# Nanobody design against Paludibacter ribonuclease P protein component

Target, the ribonuclease P protein component from Paludibacter: MSNTGLSFPKKEHLTGEIRVKRLFTEGQSFLAYPLRVVFLPDEPREIPLQALFSVPKRRFKRANKRNLLKRRMREAFRLHKSSLTGVLSQKALTIDVAFTYVANEPIAFSVIERKMIEALNILKEKAV

Starting nanobody (VHH), numbered sequentially along the chain: QVQLVESGGGLVQAGGSLRLSCAASGSISTAVKLGWYRQAPGKQRELVAAIYRSGRIKYADSVKGRFTLSRDNAKNTVYLQMNSLKPEDTAVYYCNVVLLSSYWGQGTQVTVSS

Predicted structure:
């Protein structure tokens, strides 16, 4: 069974050198360990919430580990983003966001999921 | 932390005018969005008018042509000129300024009588 509200389509991926640079130079950050979150509100665009996910090479040398952790973060985001996108649409705002994995060991999906929910609620509070 | 103080609400006859002001305790020049929302009894809070950093202004369809949003960055103040008021405009009007966080005023009552 497919639920389009739980998908993470390409259009929700934050891309573009200028947009990403602006996010990290003008954004605000907070920690929901193991996630470091940097976000920047903006005027409304077609897609109200665009995200990128990063696992630093200095913490995980092997690409398969980095890809696994990225996948876990994306899945947690996909499952829980809908209430935030709803609030952003209602408030006529956009948020660009980056999630960076900052633990030195792989952490179980259930923990990443709980901290993703925490992070998304913080973002929702900023928008309301 | 930014504090917002609304003023200019009150009781007015249908067809009349009011001007709402929202004074901010800090600079609003870099705001992503500033404007006004309203909430009538038993209804959800709705956007009335917003101006974005780009200069684009959006109005609710129900107020277009009657309400005018403006800003004075030097005074850190947002204004809503409300003309040709109708009883259905009766609501609490809230100032909203979005920087890195969203800030709200306490609200000012506007009551339009027949």
């Amino acid at each position: 069974m497919s639920n389009t509200g739980l998908s993470f389509p390409k259009k929700e991926h934050l891309t573009g050198e200028i947009r990403v640079k602006r996010l990290f130079t003008e954004g605000q950050s907070f920690l929901a360990y193991p996630l470091r979150v940097v976000f920047l509100p903006d005027e409304p665009r077609e897609i109200p919430l665009q995200a990128l996910f990063s696992v630093p090479k200095r913490r995980f040398k092997r690409a398969n580990k980095r890809n696994l952790l990225k996948r876990r973060m994306r899945e947690a985001f996909r499952l829980h983003k809908s209430s935030l996108t709803g609030v952003l649409s209602q408030k006529a705002l956009t948020i660009d966001v980056a999630f960076t994995y900052v633990a030195n060991e792989p952490i179980a999906f259930s923990v990443i999921e709980r901290k993703m929910i925490e992070a998304l609620n913080i973002l929702k509070e900023k928008a309301v | 932390q930014v504090q917002l103080v609304e003023s200019g609400g009150g009781l007015v006859q249908a067809g009349g005018s009011l001007r709402l002001s929202c004074a901010a305790s800090g600079s609003i020049s870099t705001a992503v969005k500033l404007g006004w929302y309203r909430q009538a009894p038993g209804k959800q809070r709705e956007l009335v008018a917003a101006i974005y950093r780009s200069g684009r202004i959006k109005y609710a369809d129900s107020v277009k042509g009657r309400f005018t949003l403006s800003r004075d960055n030097a005074k850190n103040t947002v204004y809503l000129q409300m003309n040709s008021l109708k009883p259905e405009d009766t609501a609490v009007y809230y100032c909203n300024v979005v920087l890195l966080s969203s800030y709200w005023g306490q609200g000012t009552q506007v009551t339009v009588s027949s």

All structures and binding outcomes here were predicted by computation, and none was measured.

## 1. p.Val32Phe

The CDR1 mutation p.Val32Phe was predicted to be deleterious relative to the starting design. Val32 had rested against the target's Pro41 and Asp42. With the larger phenylalanine, no reliable binding pose emerged, so the contacts offered no explanation. The starting design remained the current lead.

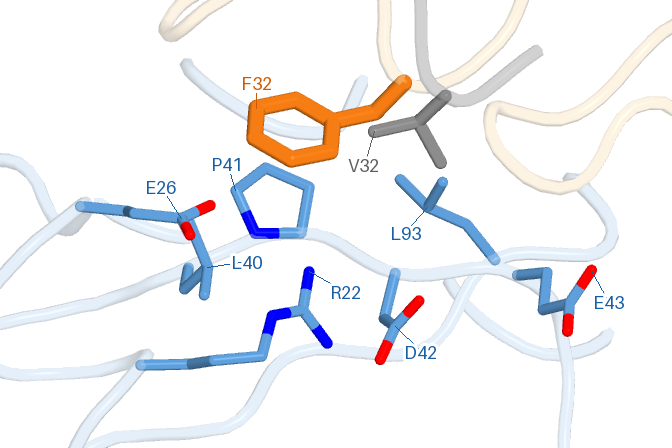
p.Val32Phe near target Leu40, Pro41 and Asp42, with the old side chain in gray, the new one in orange and target residues in blue. Here and below, any dashes link polar atoms that lie close in one sampled model; the text goes by what most predictions agree on, which may be fewer bonds.

## 2. p.Ser54Glu

In CDR2, p.Ser54Glu was expected to hurt binding badly. Ser54 had hydrogen-bonded to Glu43 in a target loop, and the mutant could not be placed with confidence. Replacing that hydroxyl with a carboxylate probably set one negative charge against another. Ser54 was kept.

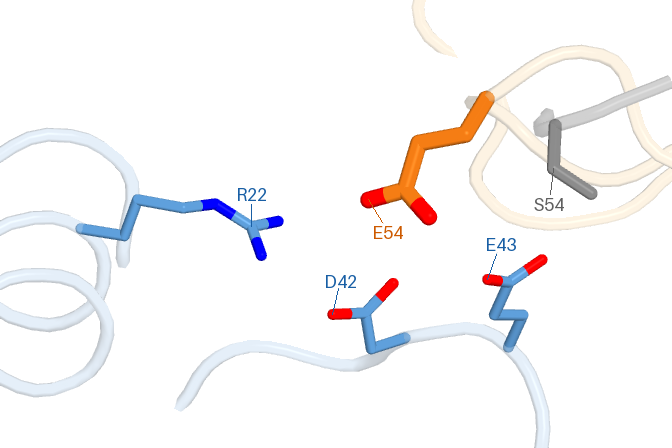
p.Ser54Glu with target Arg22, Asp42 and Glu43.

## 3. p.Leu100Asp

The CDR3 mutation p.Leu100Asp was predicted to be deleterious. Leu100 had leaned on Gln28 in a target strand, whereas the aspartate mutant had no dependable pose. A short, charged side chain plausibly made a poor substitute for a nonpolar one here, and the current lead stood.

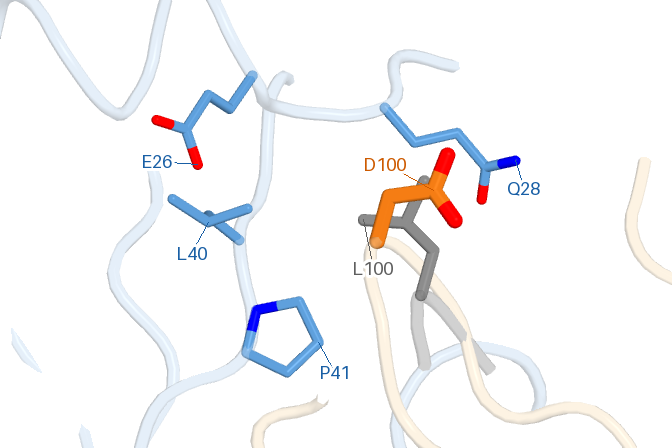
p.Leu100Asp with target Glu26, Gln28, Leu40 and Pro41.

## 4. p.Leu100Gly and p.Ser102Asp

Together in CDR3, p.Leu100Gly and p.Ser102Asp were predicted to be strongly deleterious. Glycine removed the side chain that had touched target Gln28. Aspartate added a charge where Ser102 had lain against target Ala127 and formed a backbone-to-backbone hydrogen bond with target Lys126. The pose was uncertain and the blame could not be divided, so both were dropped.

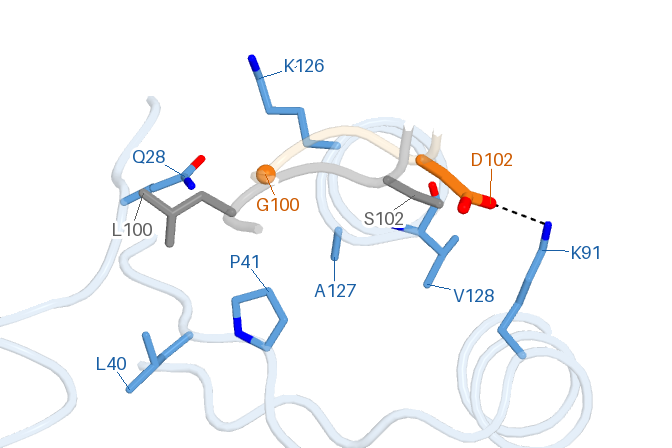
p.Leu100Gly and p.Ser102Asp with target Gln28, Lys126, Ala127 and nearby residues.

## 5. p.Ser102Leu

p.Ser102Leu was expected to hurt greatly. No trustworthy pose replaced the one in which Ser102 had met target Lys126 and Ala127. Leucine has the same backbone groups as serine, which suggested that this spot at the end of the target's last helix needed a small side chain or a hydroxyl. Serine stayed.

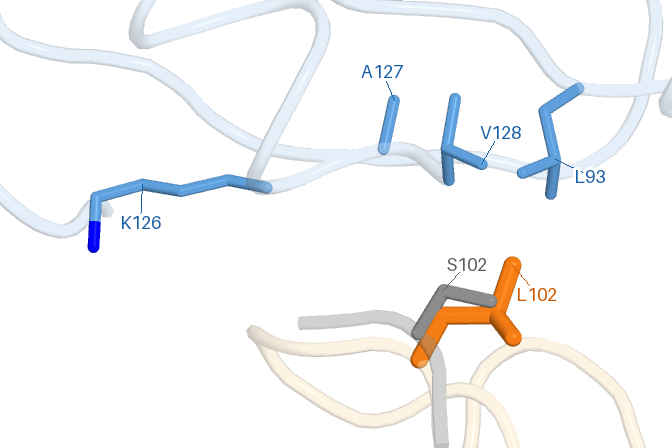
p.Ser102Leu with target Leu93, Lys126, Ala127 and Val128.

## 6. p.Leu100Phe

p.Leu100Phe was predicted to be strongly beneficial. Where leucine had reached only target Gln28, phenylalanine also lay against Gly27 and the strand residues Phe39, Leu40 and Pro41. Its broad ring appeared to cover a largely nonpolar patch, consistent with the poorer showing of the aspartate and glycine mutants. This mutant became the current lead.

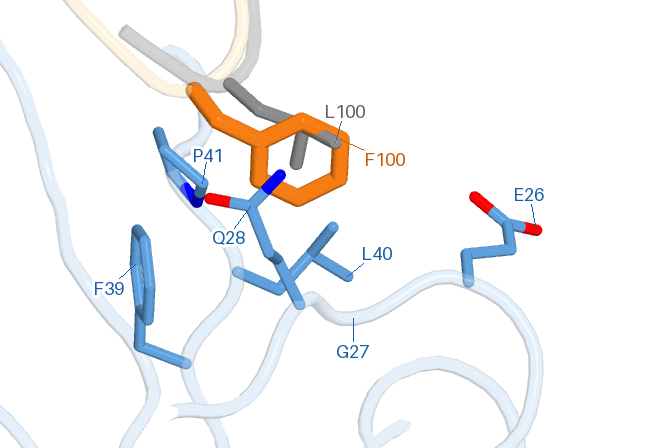
p.Leu100Phe with target Gly27, Gln28, Phe39, Leu40 and Pro41.

## 7. p.Val32Phe

Repeated with Phe100 in place, p.Val32Phe was expected to help. Valine had touched target Pro41 and Asp42, while phenylalanine settled on the nonpolar pair Leu40 and Pro41. Binder Tyr37 and Tyr52 gained hydrogen bonds to the backbones of target Lys91 and Ala92, respectively, although binder Arg53 lost a salt bridge with target Asp42.

The same mutation had been deleterious in the starting design, so Phe100 may have held the nanobody in a way that let a second ring fit the same patch. Phe32 joined the current lead.

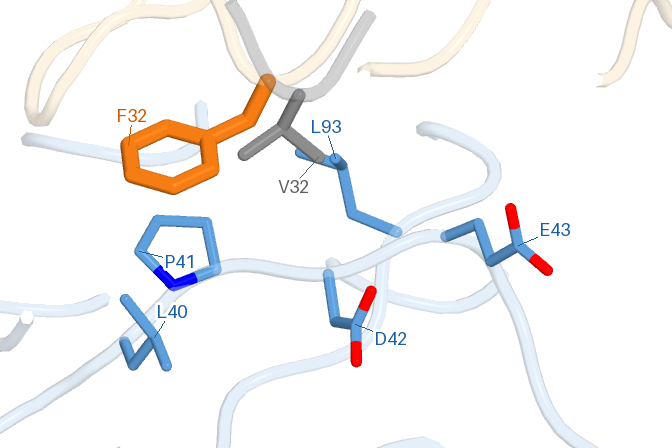
p.Val32Phe with target Leu40, Pro41, Asp42, Glu43 and Leu93.

## 8. p.Tyr52Arg

The CDR2 mutation p.Tyr52Arg was predicted to be highly deleterious. Tyr52 had bridged two target loops, lying on Glu43 and Pro44 while hydrogen-bonding to the Ala92 backbone. The mutant adopted another pose, in which Arg52 formed a salt bridge with target Glu26 but sat near the like charge of target Arg22. The new ion pair apparently could not replace the ring's contacts, and Tyr52 was retained.

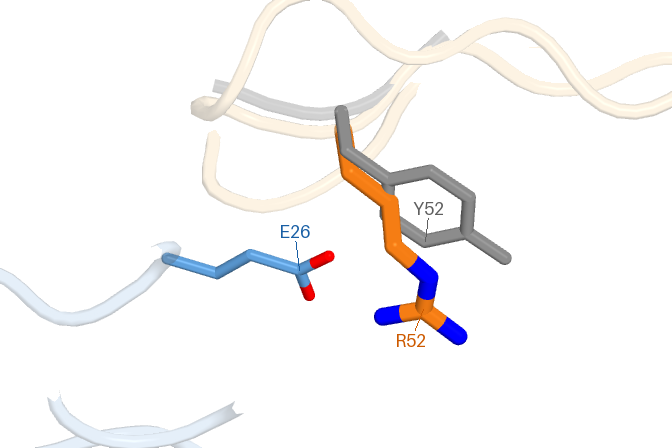
p.Tyr52Arg near target Glu26, with the old binder laid onto the new pose.

## 9. p.Val98Leu

In CDR3, p.Val98Leu was predicted to be neutral. Leucine kept valine's contact with target Leu93 and extended to Pro41. Binder Arg56 also gained a hydrogen bond to the backbone of target Pro44, and binder Lys58 met target Ala92. Why these additions brought no clear advantage was not evident. The current lead kept Val98.

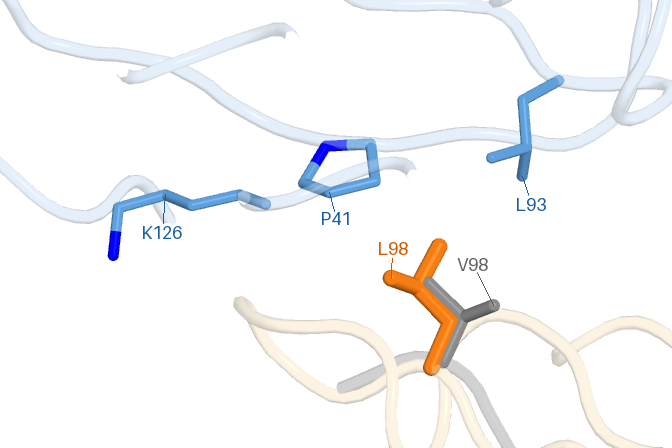
p.Val98Leu with target Pro41, Leu93 and Lys126.

## 10. p.Arg53Leu

p.Arg53Leu, in CDR2, was expected to hurt severely. Arg53 had formed a salt bridge with Glu26 on a target helix, despite lying near the positive Arg22. Leucine could make no such bridge, and the mutant's placement became unreliable. The attraction probably outweighed the nearby repulsion, and Arg53 remained.

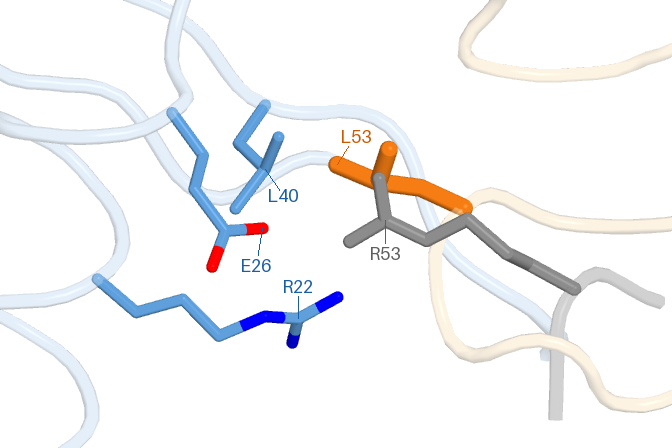
p.Arg53Leu with target Arg22, Glu26 and Leu40.

## 11. p.Lys33Leu and p.Val98Leu

Combining p.Lys33Leu in CDR1 with p.Val98Leu was predicted to be beneficial. Lys33 had hydrogen-bonded to the backbone of target Lys91 and touched Leu93, whereas Leu33 only grazed Lys91, Ala92 and Leu93. Leu98 added target Pro41 and Ala127 to the existing Leu93 contact. Elsewhere, binder Tyr37 rested against target Lys91, binder Asn96 hydrogen-bonded to it, and binder Lys58 reached target Ala92.

Because p.Val98Leu alone had been neutral, the gain seemed to require p.Lys33Leu, either by itself or in partnership. Removing a positive charge beside target Lys91 and the nonpolar Leu93 may have let the surfaces settle together. Both mutations entered the current lead.

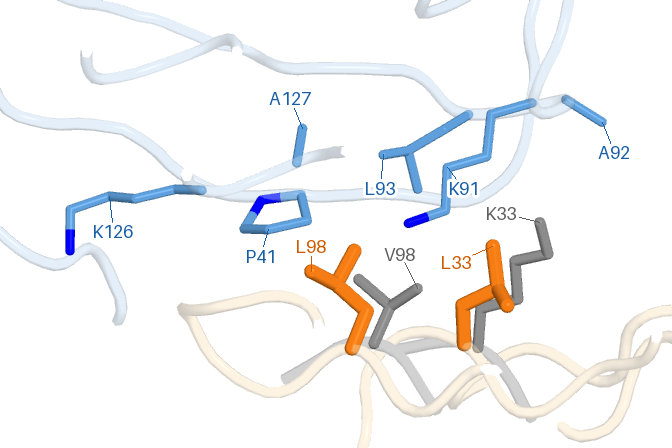
p.Lys33Leu and p.Val98Leu with target Pro41, Lys91, Ala92, Leu93 and Ala127.

## 12. p.Tyr52Arg

On the updated lead, p.Tyr52Arg was again predicted to be strongly deleterious. The pose changed, and tyrosine's contacts with target Glu43, Pro44 and Ala92 were lost. Arg52 paired with target Glu26 but also pressed against the like-charged Arg22. The repeat reinforced the case for keeping Tyr52.

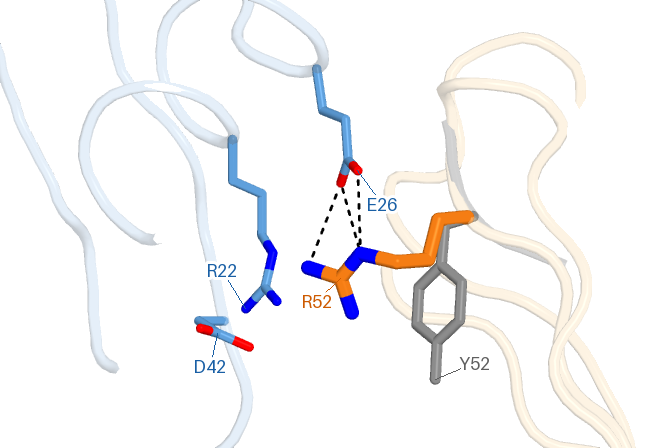
p.Tyr52Arg near target Arg22, Glu26 and Asp42, with the old binder laid onto the new pose.

## 13. p.Phe32Val

The reversion p.Phe32Val was expected to hurt substantially. Valine still touched target Pro41 but no longer reached Leu40. In designs carrying Phe100, the ring's wider coverage of this strand therefore seemed important, and Phe32 was kept.

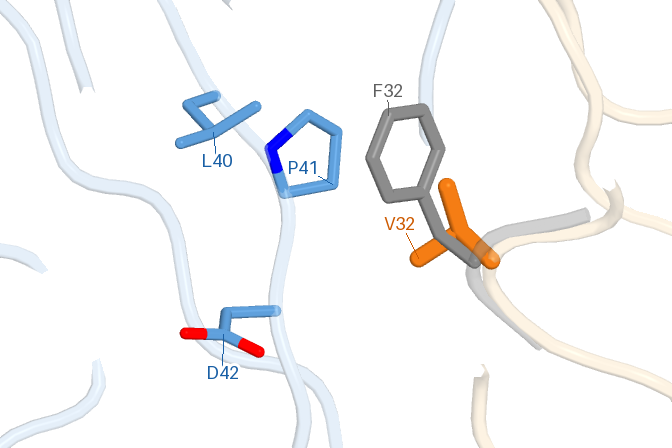
p.Phe32Val with target Leu40, Pro41 and Asp42.

## 14. p.Tyr52Trp

p.Tyr52Trp was predicted to be deleterious. Tryptophan preserved tyrosine's contacts with target Glu43 and Pro44 and its hydrogen bond to the Ala92 backbone, and it also lay against Ala92. Binder Ser101 gained a hydrogen bond to target Lys126.

However, binder Tyr37 lost its bond to the backbone of target Lys91, and binder Lys58 and Ser102 parted from target Ala92 and Ala127, respectively. The bulkier ring may have fitted locally while nudging the rest of the interface apart. The current lead was unchanged.

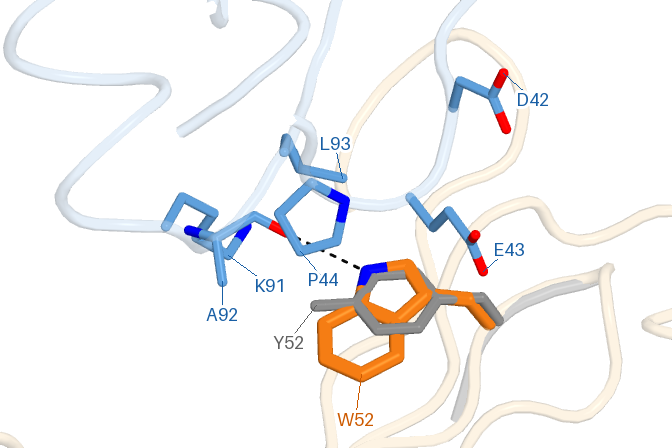
p.Tyr52Trp with target Glu43, Pro44, Lys91 and Ala92.

## 15. p.Phe32Tyr and p.Leu33Ile

The CDR1 pair p.Phe32Tyr and p.Leu33Ile was expected to hurt. Tyr32 kept the contacts with target Leu40 and Pro41, leaned on Gln28, and hydrogen-bonded to Gln28 and the Glu26 backbone. Ile33 sat against target Leu93, which leucine had only brushed. Binder Leu47 and Lys58 picked up target Ala92 and Pro44, respectively.

Against these gains, binder Phe100 lost target Gly27 and Phe39, and binder Ser54 lost its bond to target Glu43. The added hydroxyl might have intruded on the Phe100 site, but neither mutation was tested alone. Neither was carried forward.

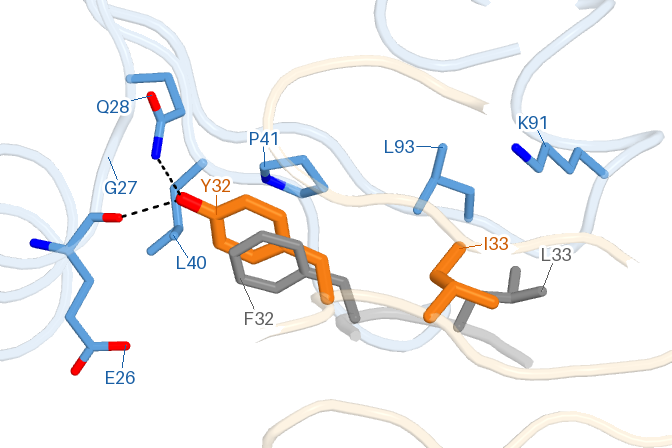
p.Phe32Tyr and p.Leu33Ile with target Glu26, Gly27, Gln28, Leu40, Pro41 and Leu93.

## 16. p.Lys58Asp and p.Ser102Val

Pairing p.Lys58Asp in CDR2 with p.Ser102Val was predicted to be deleterious. Asp58 gave up lysine's contact with target Ala92 and only skimmed Pro44, which binder Arg56 now touched. Val102 kept the backbone bond to target Lys126 and lay against Lys126 and Ala127, but lost serine's hydrogen bonds to Lys91 and the Val128 backbone. That loss fitted a preference for serine, although either mutation could have been responsible. Both were discarded.

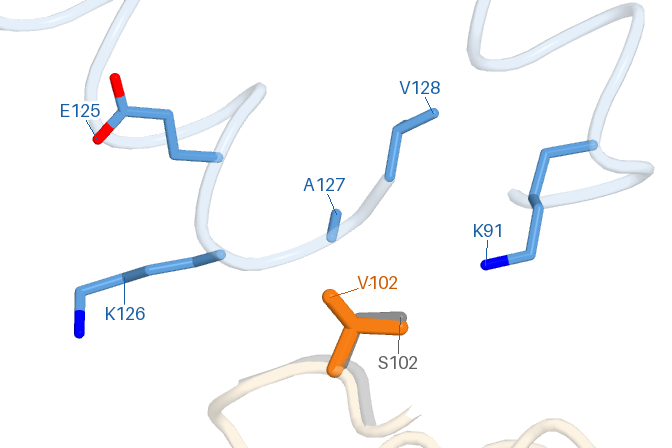
p.Ser102Val with target Lys91, Lys126, Ala127 and Val128.

## 17. p.Arg56Tyr

In CDR2, p.Arg56Tyr was predicted to be neutral. Arg56 had formed a salt bridge with target Glu43 in the starting design, but in the current lead it simply lay against that residue. Tyrosine kept the contact and added target Pro44, suggesting that a positive charge was dispensable here. Arg56 stayed.

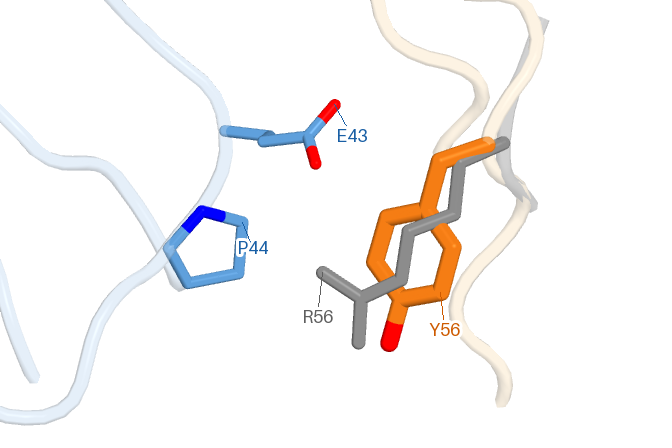
p.Arg56Tyr with target Glu43 and Pro44.

## Final design and what the target favors

The best design was mutant 11, which carried p.Val32Phe, p.Lys33Leu, p.Val98Leu and p.Leu100Phe. It had a confidently modelled interface and was predicted to bind far better than the starting nanobody.

Final sequence: QVQLVESGGGLVQAGGSLRLSCAASGSISTAFLLGWYRQAPGKQRELVAAIYRSGRIKYADSVKGRFTLSRDNAKNTVYLQMNSLKPEDTAVYYCNVLLFSSYWGQGTQVTVSS

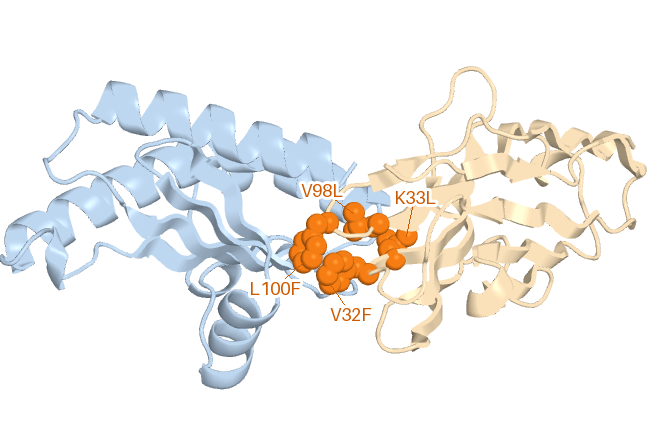
The final complex, with the target in pale blue, the binder in pale orange and side chains that differ from the start as orange spheres.

Above all, the predictions favored nonpolar coverage of the target surface formed by Gly27, Gln28 and Phe39 to Pro41. Phenylalanine at binder position 100 gave the largest gain, and phenylalanine at 32 helped once it was present. Leucines at 33 and 98 were favored as a pair near target Leu93.

Around that core, the predictions favored keeping binder Tyr52 between the target loops at Pro44 and Ala92, Arg53 opposite target Glu26, and Ser54 opposite target Glu43. Small, polar Ser102 suited the target's C-terminal end, where binder Trp104 hydrogen-bonded to the Val128 backbone. Binder Tyr37 and Asn96 bonded to target Lys91, though neither they nor Trp104 were varied. Position 56 accepted arginine or tyrosine.

The predictions disfavored acidic residues at binder positions 54 and 100, leucine at 53 or 102, and arginine or tryptophan at 52. They also argued against adding local contacts or hydrogen bonds at the expense of existing ones elsewhere in the interface.